The target was an aminoglycoside phosphotransferase domain-containing protein from Aspergillus.

Target sequence: MKLRSYIVWFDDNDYIGLELAFPGGSVWKIVRKIKETKVLYTEREHELYKATSEARATFECSKVAGNGPPTALIKIHMQVPYLEAATKEPSERAKQADPEIPYLASSEAEALSILTEAKCTSSPYLIDWMHRQQIDGWVPGGYIHYIAMEMLPGVTVCYHFHRMERQERDELRDAFKKAWIECVSCGVEHGDSGSQNLIWDRERQKCYLIDFENFRCPTSKSRIWRDIQYIGWNLAEAGNDGDYDDMSTWIL

Starting minibinder sequence: MSRFLRALPPEERRRETRKIRILFELRAARGGVEPDDPDYRTLSDPDASAEELVAAYQRVKERMRALSVQEQMALRRKGRRRRDAQE

The two are predicted to dock like this:
């Protein structure tokens, strides 16, 4: 039996136009879904390991009230039922409810708070966050967590890097190095290297790091920039005869 | 690890990936627990069985459930600062 589901967990009919009121006083209206992902478990995995299935979405939102920019990105982490329960009645789906904030959501909120307090320019500004329980959702009583942040200009690097000319790739690497060093100087080392977690604004020559749920606190050694980070973040390859200590041997 | 996963048939690879994620999430519960707590020790032990990890995880979650979300986050932040201070 496959663990795939064709269910749209964040149906546009339920979410587009929804207004989200945050504890700090800002109110945001959902305009469109940017992305939806999921991690689904079986009933057995839930029973044996207490595994909690989750769907995530990122939304573009417009400001209805409060201070802040005219648009924001809101990331939602929502408990969804283990696959075998998805078509059952709400009372059956509720039996697995886990109301608590998931570790990765709390870690992301913490990282963004640190970066925002330090006035980091290479990461999203944290607008607010809130944690709730679903009332009429996929898992009544299960968690639903909201993180509102700056909507960054630019393109996601992993979708565009292969089409960039060498000059643009060089510009991006220079900007990424500056961004990485800034985040580390602010006390946050990104723990999930990869070009899917980079936003590139060529006009401003600015690279941003996103998706900080796996962050670490830097050590005296990990603060030191090393060119091998370009390989770890998919901005270079060692190639057949590459020497990891000599960037001139790499495919840039 | 990714070499091991790539060698498996697709369905088996997905199953092993989910297991790895589950164990990571169980161990992450130690972030809200003091280092001298027996549950911290269990969740940090690379040799702990899945049954031991689940039991420790559930005890930690039960203690955390009595707290507000803000209190839960404060405990996790305090634990991170302790690890940083050992630098």
């Amino acid at each position: 039996m496959k663990l795939r589901s064709y269910i749209v967990w964040f149906d546009d009919n339920d979410y587009i136009g929804l207004e989200l009121a945050f504890p700090g006083g800002s109110v945001w209206k959902i305009v469109r879904k940017i992305k939806e992902t999921k991690v689904l478990y079986t009933e057995r995995e839930h029973e044996l390991y207490k595994a909690t299935s989750e769907a995530r979405a990122t939304f573009e939102c417009s400001k209805v009230a409060g201070n802040g920019p005219p648009t924001a990105l809101i990331k939602i982490h929502m408990q969804v039922p283990y696959l075998e329960a998805a078509t059952k009645e709400p009372s059956e789906r509720a039996k697995q409810a886990d109301p608590e904030i998931p570790y990765l959501a709390s870690s992301e909120a913490e990282a963004l708070s640190i970066l925002t307090e330090a006035k980091c320019t290479s990461s999203p500004y944290l607008i607010d966050w809130m944690h709730r329980q679903q009332i009429d959702g996929w898992v009544p009583g299960g968690y639903i967590h909201y993180i509102a942040m700056e909507m960054l200009p630019g393109v996601t690097v992993c979708y565009h890097f292969h089409r960039m000319e060498r000059q643009e790739r060089d510009e991006l690497r220079d900007a990424f190095k500056k961004a990485w060093i800034e985040c580390v100087s602010c006390g946050v080392e990104h723990g999930d290297s990869g070009s899917q977690n980079l936003i590139w604004d060529r006009e401003r020559q600015k690279c941003y790091l996103i998706d900080f749920e796996n962050f670490r606190c830097p050590t005296s050694k990990s603060r030191i920039w090393r060119d091998i980070q370009y390989i770890g973040w998919n901005l270079a390859e060692a190639g057949n005869d590459g020497d990891y200590d000599d960037m001139s041997t790499w495919i840039l | 690890m990714s070499r091991f996963l790539r060698a498996l048939p697709p369905e088996e690879r997905r199953r092993e990936t989910r297991k790895i994620r589950i164990l990571f999430e169980l161990r992450a519960a130690r972030g809200g627990v003091e280092p001298d707590d027996p549950d911290y020790r269990t969740l940090s032990d690379p040799d702990a069985s899945a049954e031991e990890l689940v039991a420790a995880y559930q005890r930690v979650k039960e203690r955390m459930r009595a707290l507000s979300v803000q209190e839960q986050m404060a405990l996790r932040r305090k634990g991170r600062r302790r690890r940083d201070a050992q630098e």

Every structure and binding effect described here was predicted by computation, not measured.

## Mutant 1: Gln70 to Leu

Changing binder Gln70 to Leu, in helix 5, made predicted affinity fall sharply. The glutamine had only grazed target Trp129, yet the mutant could not be placed reliably on the target. So faint a contact did not explain the loss. The starting design remained the incumbent.

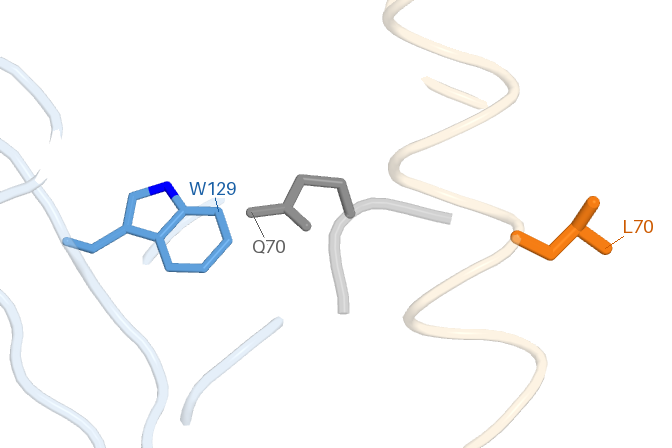
Gln70 to Leu near target Trp129, overlaid on the earlier pose, with the old side chain gray, the new one orange and the target's residues blue. Only one of the repeated predictions is pictured each time, with dashes for its possible hydrogen bonds; some don't hold up in repeat predictions, and the text doesn't count them.

## Mutant 2: Arg80 to Phe, Glu87 to Asp

With Arg80 to Phe and Glu87 to Asp, predicted binding was far weaker. In helix 5, Arg80 had formed a salt bridge with target Glu110 and rested against target Phe215, while the binder's terminal Glu87 had no steady partner. No dependable pose emerged. Losing the arginine's charge was a plausible cause, though this mutant could not separate the changes.

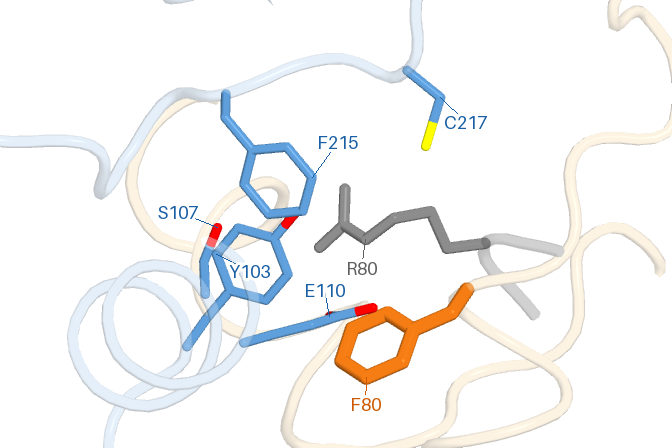
Arg80 to Phe, overlaid on the earlier pose, with target Tyr103, Ser107, Glu110, Phe215 and Cys217.

## Mutant 3: Gln72 to Phe

Gln72 to Phe, also in helix 5, left the design much less likely to bind, by the model. The glutamine had brushed target Glu100 and Ile101, and the mutant's placement was uncertain. A rigid aromatic ring may have fitted poorly beside the target's carboxylate.

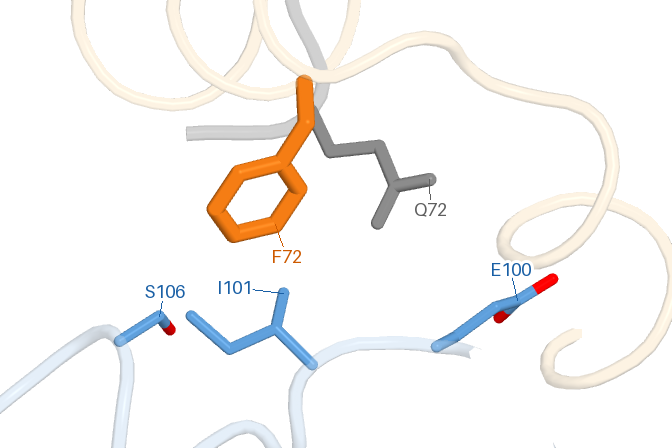
Gln72 to Phe, overlaid on the earlier pose, with target Glu100, Ile101 and Ser106.

## Mutant 4: Arg77 to Asp

After Arg77 to Asp, predicted affinity was far lower. This helix 5 arginine had lain against target Glu110, and no convincing complex was found without it. Aspartate probably turned a favorable neighbor for that acid into a repulsive one.

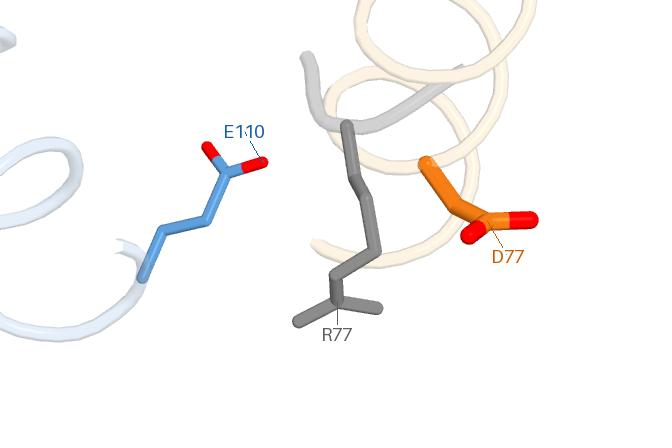
Arg77 to Asp beside target Glu110, overlaid on the earlier pose.

## Mutant 5: Glu87 to Asp

Glu87 to Asp alone left predicted affinity about the same. Neither acid held a steady contact with the target. This pointed to Arg80 to Phe as the damaging change in mutant 2. The starting design was still the incumbent.

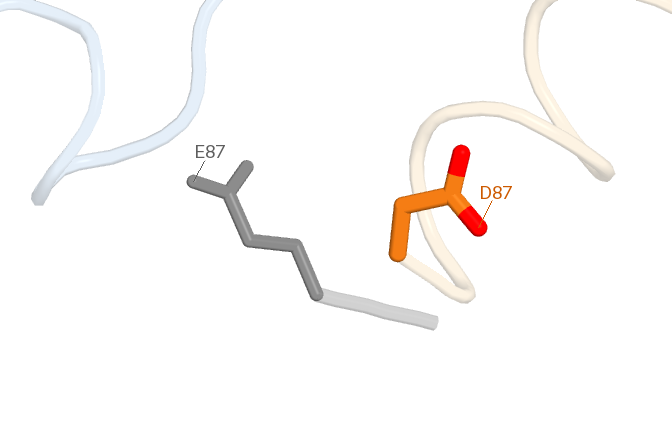
Glu87 to Asp, with the old binder overlaid on the new pose and no target residue close enough to draw.

## Mutant 6: Met64 to Asn

With Met64 to Asn, in helix 4, predicted affinity rose, and the mutant became the incumbent. Methionine had skimmed target Glu100; asparagine lightly touched both that residue and target Tyr103. Meanwhile, a salt bridge to target Glu100 passed from binder Arg65 to binder Arg76. A small amide may have suited this charged patch better than a hydrophobic chain, or the benefit may have come through the rearranged arginines.

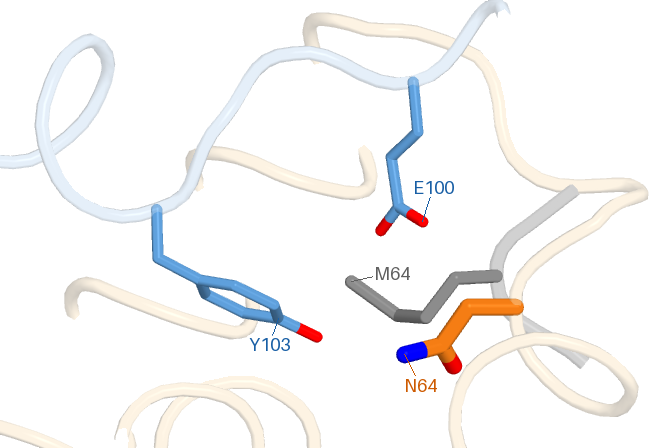
Met64 to Asn with target Glu100 and Tyr103.

## Mutant 7: Arg21 to Asn, Glu25 to Arg

Together, Arg21 to Asn and Glu25 to Arg in helix 2 made little difference to predicted binding. Position 21 lost its contact with target Val39, while Arg25 hydrogen-bonded to target Tyr41, which the glutamate had only grazed. Binder Arg18 gained a hydrogen bond to the backbone of target Leu40, and binder Leu23 settled against target Tyr49. Gains and losses may have cancelled, and neither change was kept.

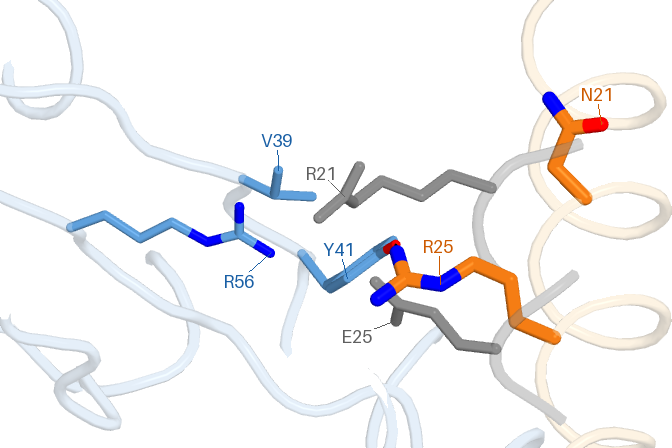
Arg21 to Asn and Glu25 to Arg with target Val39, Tyr41 and Arg56.

## Mutant 8: Gln58 to Gly

The Gln58 to Gly mutant was about as likely to bind as the incumbent, by the model. Removing this helix 4 side chain ended its contact with target Lys50, which apparently had contributed little. Gln58 was retained.

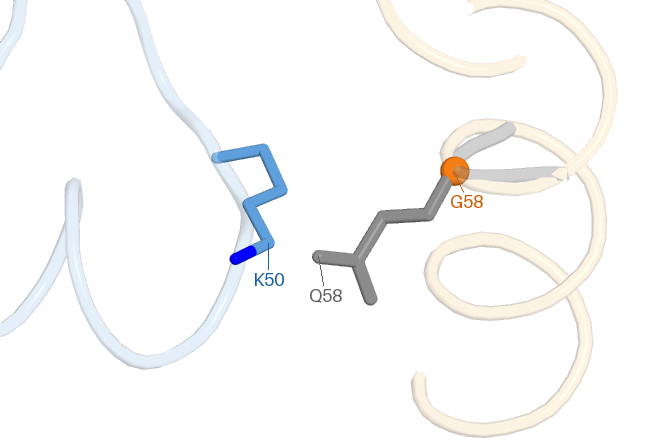
Gln58 to Gly beside target Lys50.

## Mutant 9: Arg21 to Glu, Asp84 to Glu

On combining Arg21 to Glu with Asp84 to Glu, predicted affinity held level. Position 21 again let go of target Val39. In helix 5, Glu84 still leaned on target Cys217 but lacked the aspartate's hydrogen bond to its backbone, and binder Ala50 left target Tyr49. New hydrogen bonds, from binder Arg18 to the target's Leu40 backbone and from binder Asn64 to target Glu100, may have compensated. The incumbent stood.

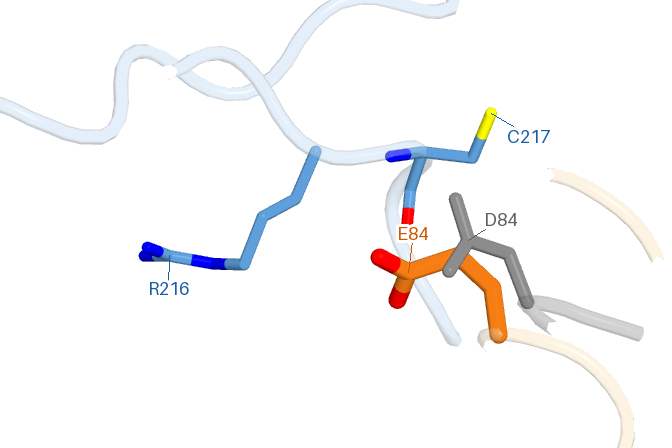
Asp84 to Glu with target Arg216 and Cys217.

## Mutant 10: Leu23 to Ile, Glu87 to Arg

Leu23 to Ile and Glu87 to Arg gave stronger predicted binding, and both joined Asn64 in the incumbent. Position 23, in helix 2, had no steady target contact before or after. Glu87 had barely reached target Thr219, whereas Arg87 formed a salt bridge with target Glu189, lay against target Arg216 and Thr219, and hydrogen-bonded to the target's Cys217 backbone. These contacts seemed to outweigh the like charge of Arg216 and were the likelier source of the gain, although neither change was tested alone.

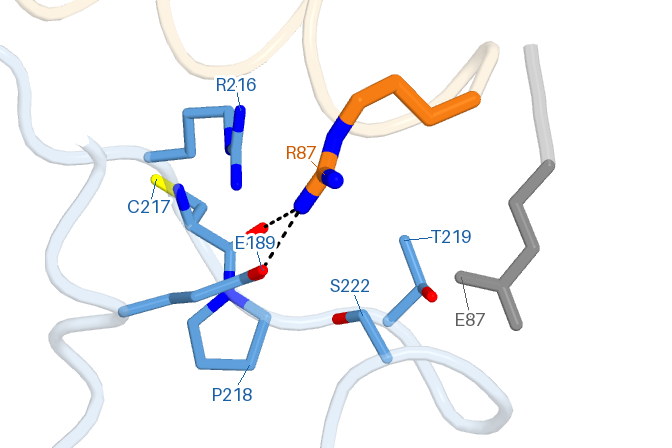
Glu87 to Arg, with the old binder overlaid on the new pose, among target Glu189, Arg216, Cys217 and Thr219.

## Mutant 11: Arg15 to Lys

Arg15 to Lys, in helix 2, left predicted binding essentially unchanged. The charge was conserved, and neither side chain steadily engaged the target. The change was not carried forward.

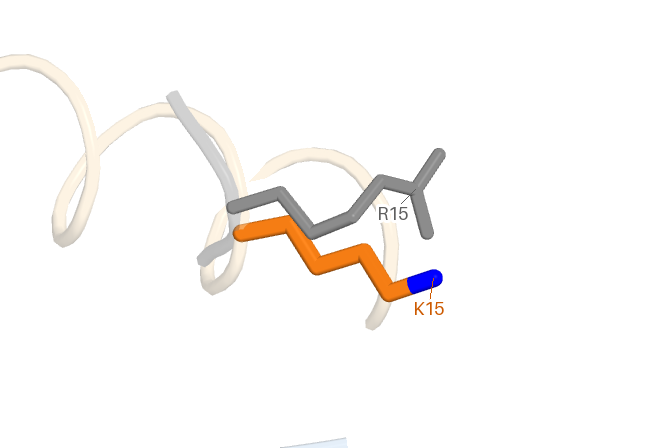
Arg15 to Lys, with no target residue near enough to draw.

## Mutant 12: Gln72 to Lys

For Gln72 to Lys, predicted affinity was similar to the incumbent's, and glutamine stayed. Both residues rested against target Glu100, although binder Lys61 lost its packing there in the mutant. Set beside the phenylalanine result, this suggested that position 72 accepted flexible polar chains more readily than a bulky ring.

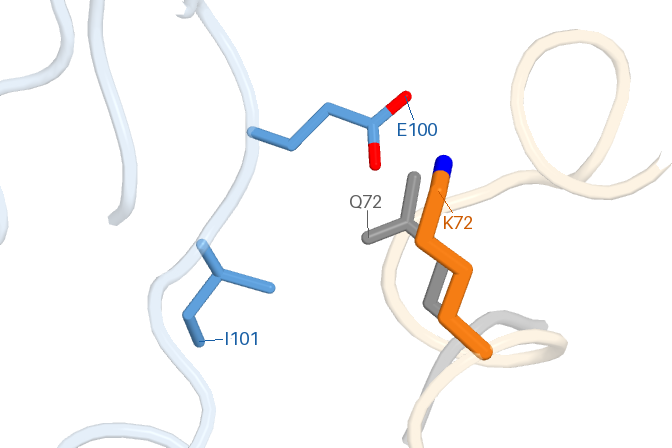
Gln72 to Lys with target Glu100 and Ile101.

## Mutant 13: Tyr57 to Glu, Arg80 to Ile

Pairing Tyr57 to Glu with Arg80 to Ile made predicted affinity fall steeply, and both were dropped. Tyr57, in helix 4, had lain against target Lys50. Arg80 had paired with target Glu110, hydrogen-bonded to the target's Tyr103, Ser107 and Phe215 backbone, and pressed against its Phe215 and Cys217. The mutant had no reliable pose. Isoleucine could not supply that polar network, but losing the tyrosine may also have mattered.

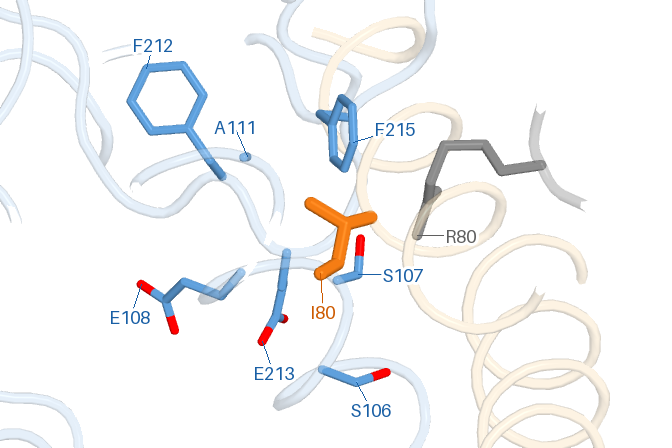
Arg80 to Ile, overlaid on the earlier pose, with target residues including Ser106, Ser107 and Phe215.

## Mutant 14: Arg83 to Met

Arg83 to Met, in helix 5, produced higher predicted affinity and a new incumbent. Arginine had hydrogen-bonded to target Tyr103; methionine found no steady partner, and the binder shifted. Binder Arg18 left target Tyr41 and Glu45, and binder Arg21 left target Val39. In exchange, binder Ser2 packed against and hydrogen-bonded to target Glu47, while binder Arg3 formed a salt bridge with target Glu43. The benefit presumably came indirectly, through the new pose.

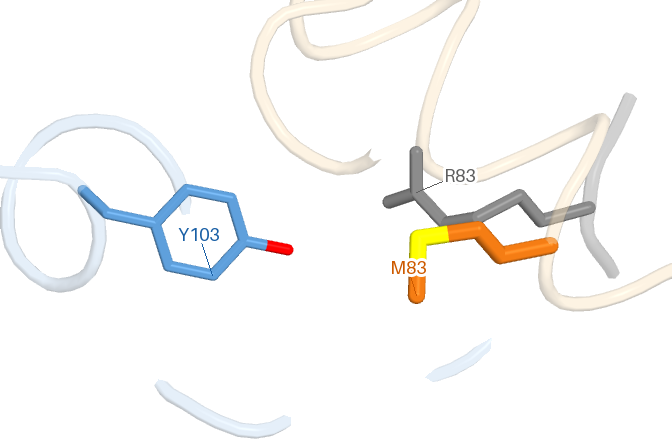
Arg83 to Met with target Tyr103.

## Mutant 15: Tyr57 to Arg

With Tyr57 to Arg, predicted binding was much weaker, and the incumbent was kept. The tyrosine had rested on target Lys50, and the mutant could not be confidently positioned. Charge repulsion was possible, but glutamate here had also accompanied a large loss, albeit alongside another change. Removal of the ring that supported the lysine was an explanation consistent with both.

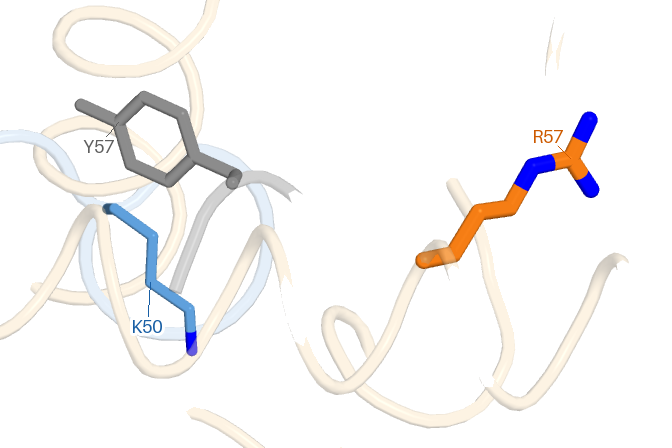
Tyr57 to Arg beside target Lys50, overlaid on the earlier pose.

## What the predictions favored

Mutant 14 was the best design, carrying Leu23 to Ile, Met64 to Asn, Arg83 to Met and Glu87 to Arg. Its predicted affinity was far higher than the starting design's, and its interface was modelled with confidence.

Final sequence: MSRFLRALPPEERRRETRKIRIIFELRAARGGVEPDDPDYRTLSDPDASAEELVAAYQRVKERNRALSVQEQMALRRKGRRRMDAQR

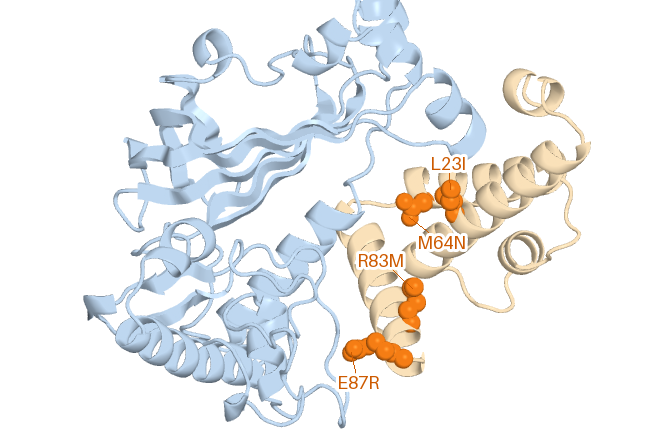
The final complex, with the target pale blue, the binder pale orange and side chains that differ from the start as orange spheres.

The predictions favored long, positive binder side chains facing the target's acids: Arg77 and Arg80 at Glu110, Arg76 at Glu100, Lys61 at Asp98 and Glu100, and probably Arg87 at Glu189. They also favored a small amide at binder position 64 and the ring of Tyr57 against target Lys50.

Binder Val69 and Met73 supplied hydrophobic contact around target Trp129, though neither was varied. In the final pose, the binder's first residues met target Glu43 and Glu47, while its Phe4, Leu5, Ile20, Ile23 and Phe24 covered the patch around target Leu48 and Tyr49.

In the binder, the predictions argued against an acid at 77, leucine at 70, phenylalanine at 72 and arginine at 57. From paired changes, they also counted against hydrophobic replacements at 80. Positions 15, 21 and 58 tolerated the changes tried, but a light contact was no guarantee of tolerance, as Gln70 showed.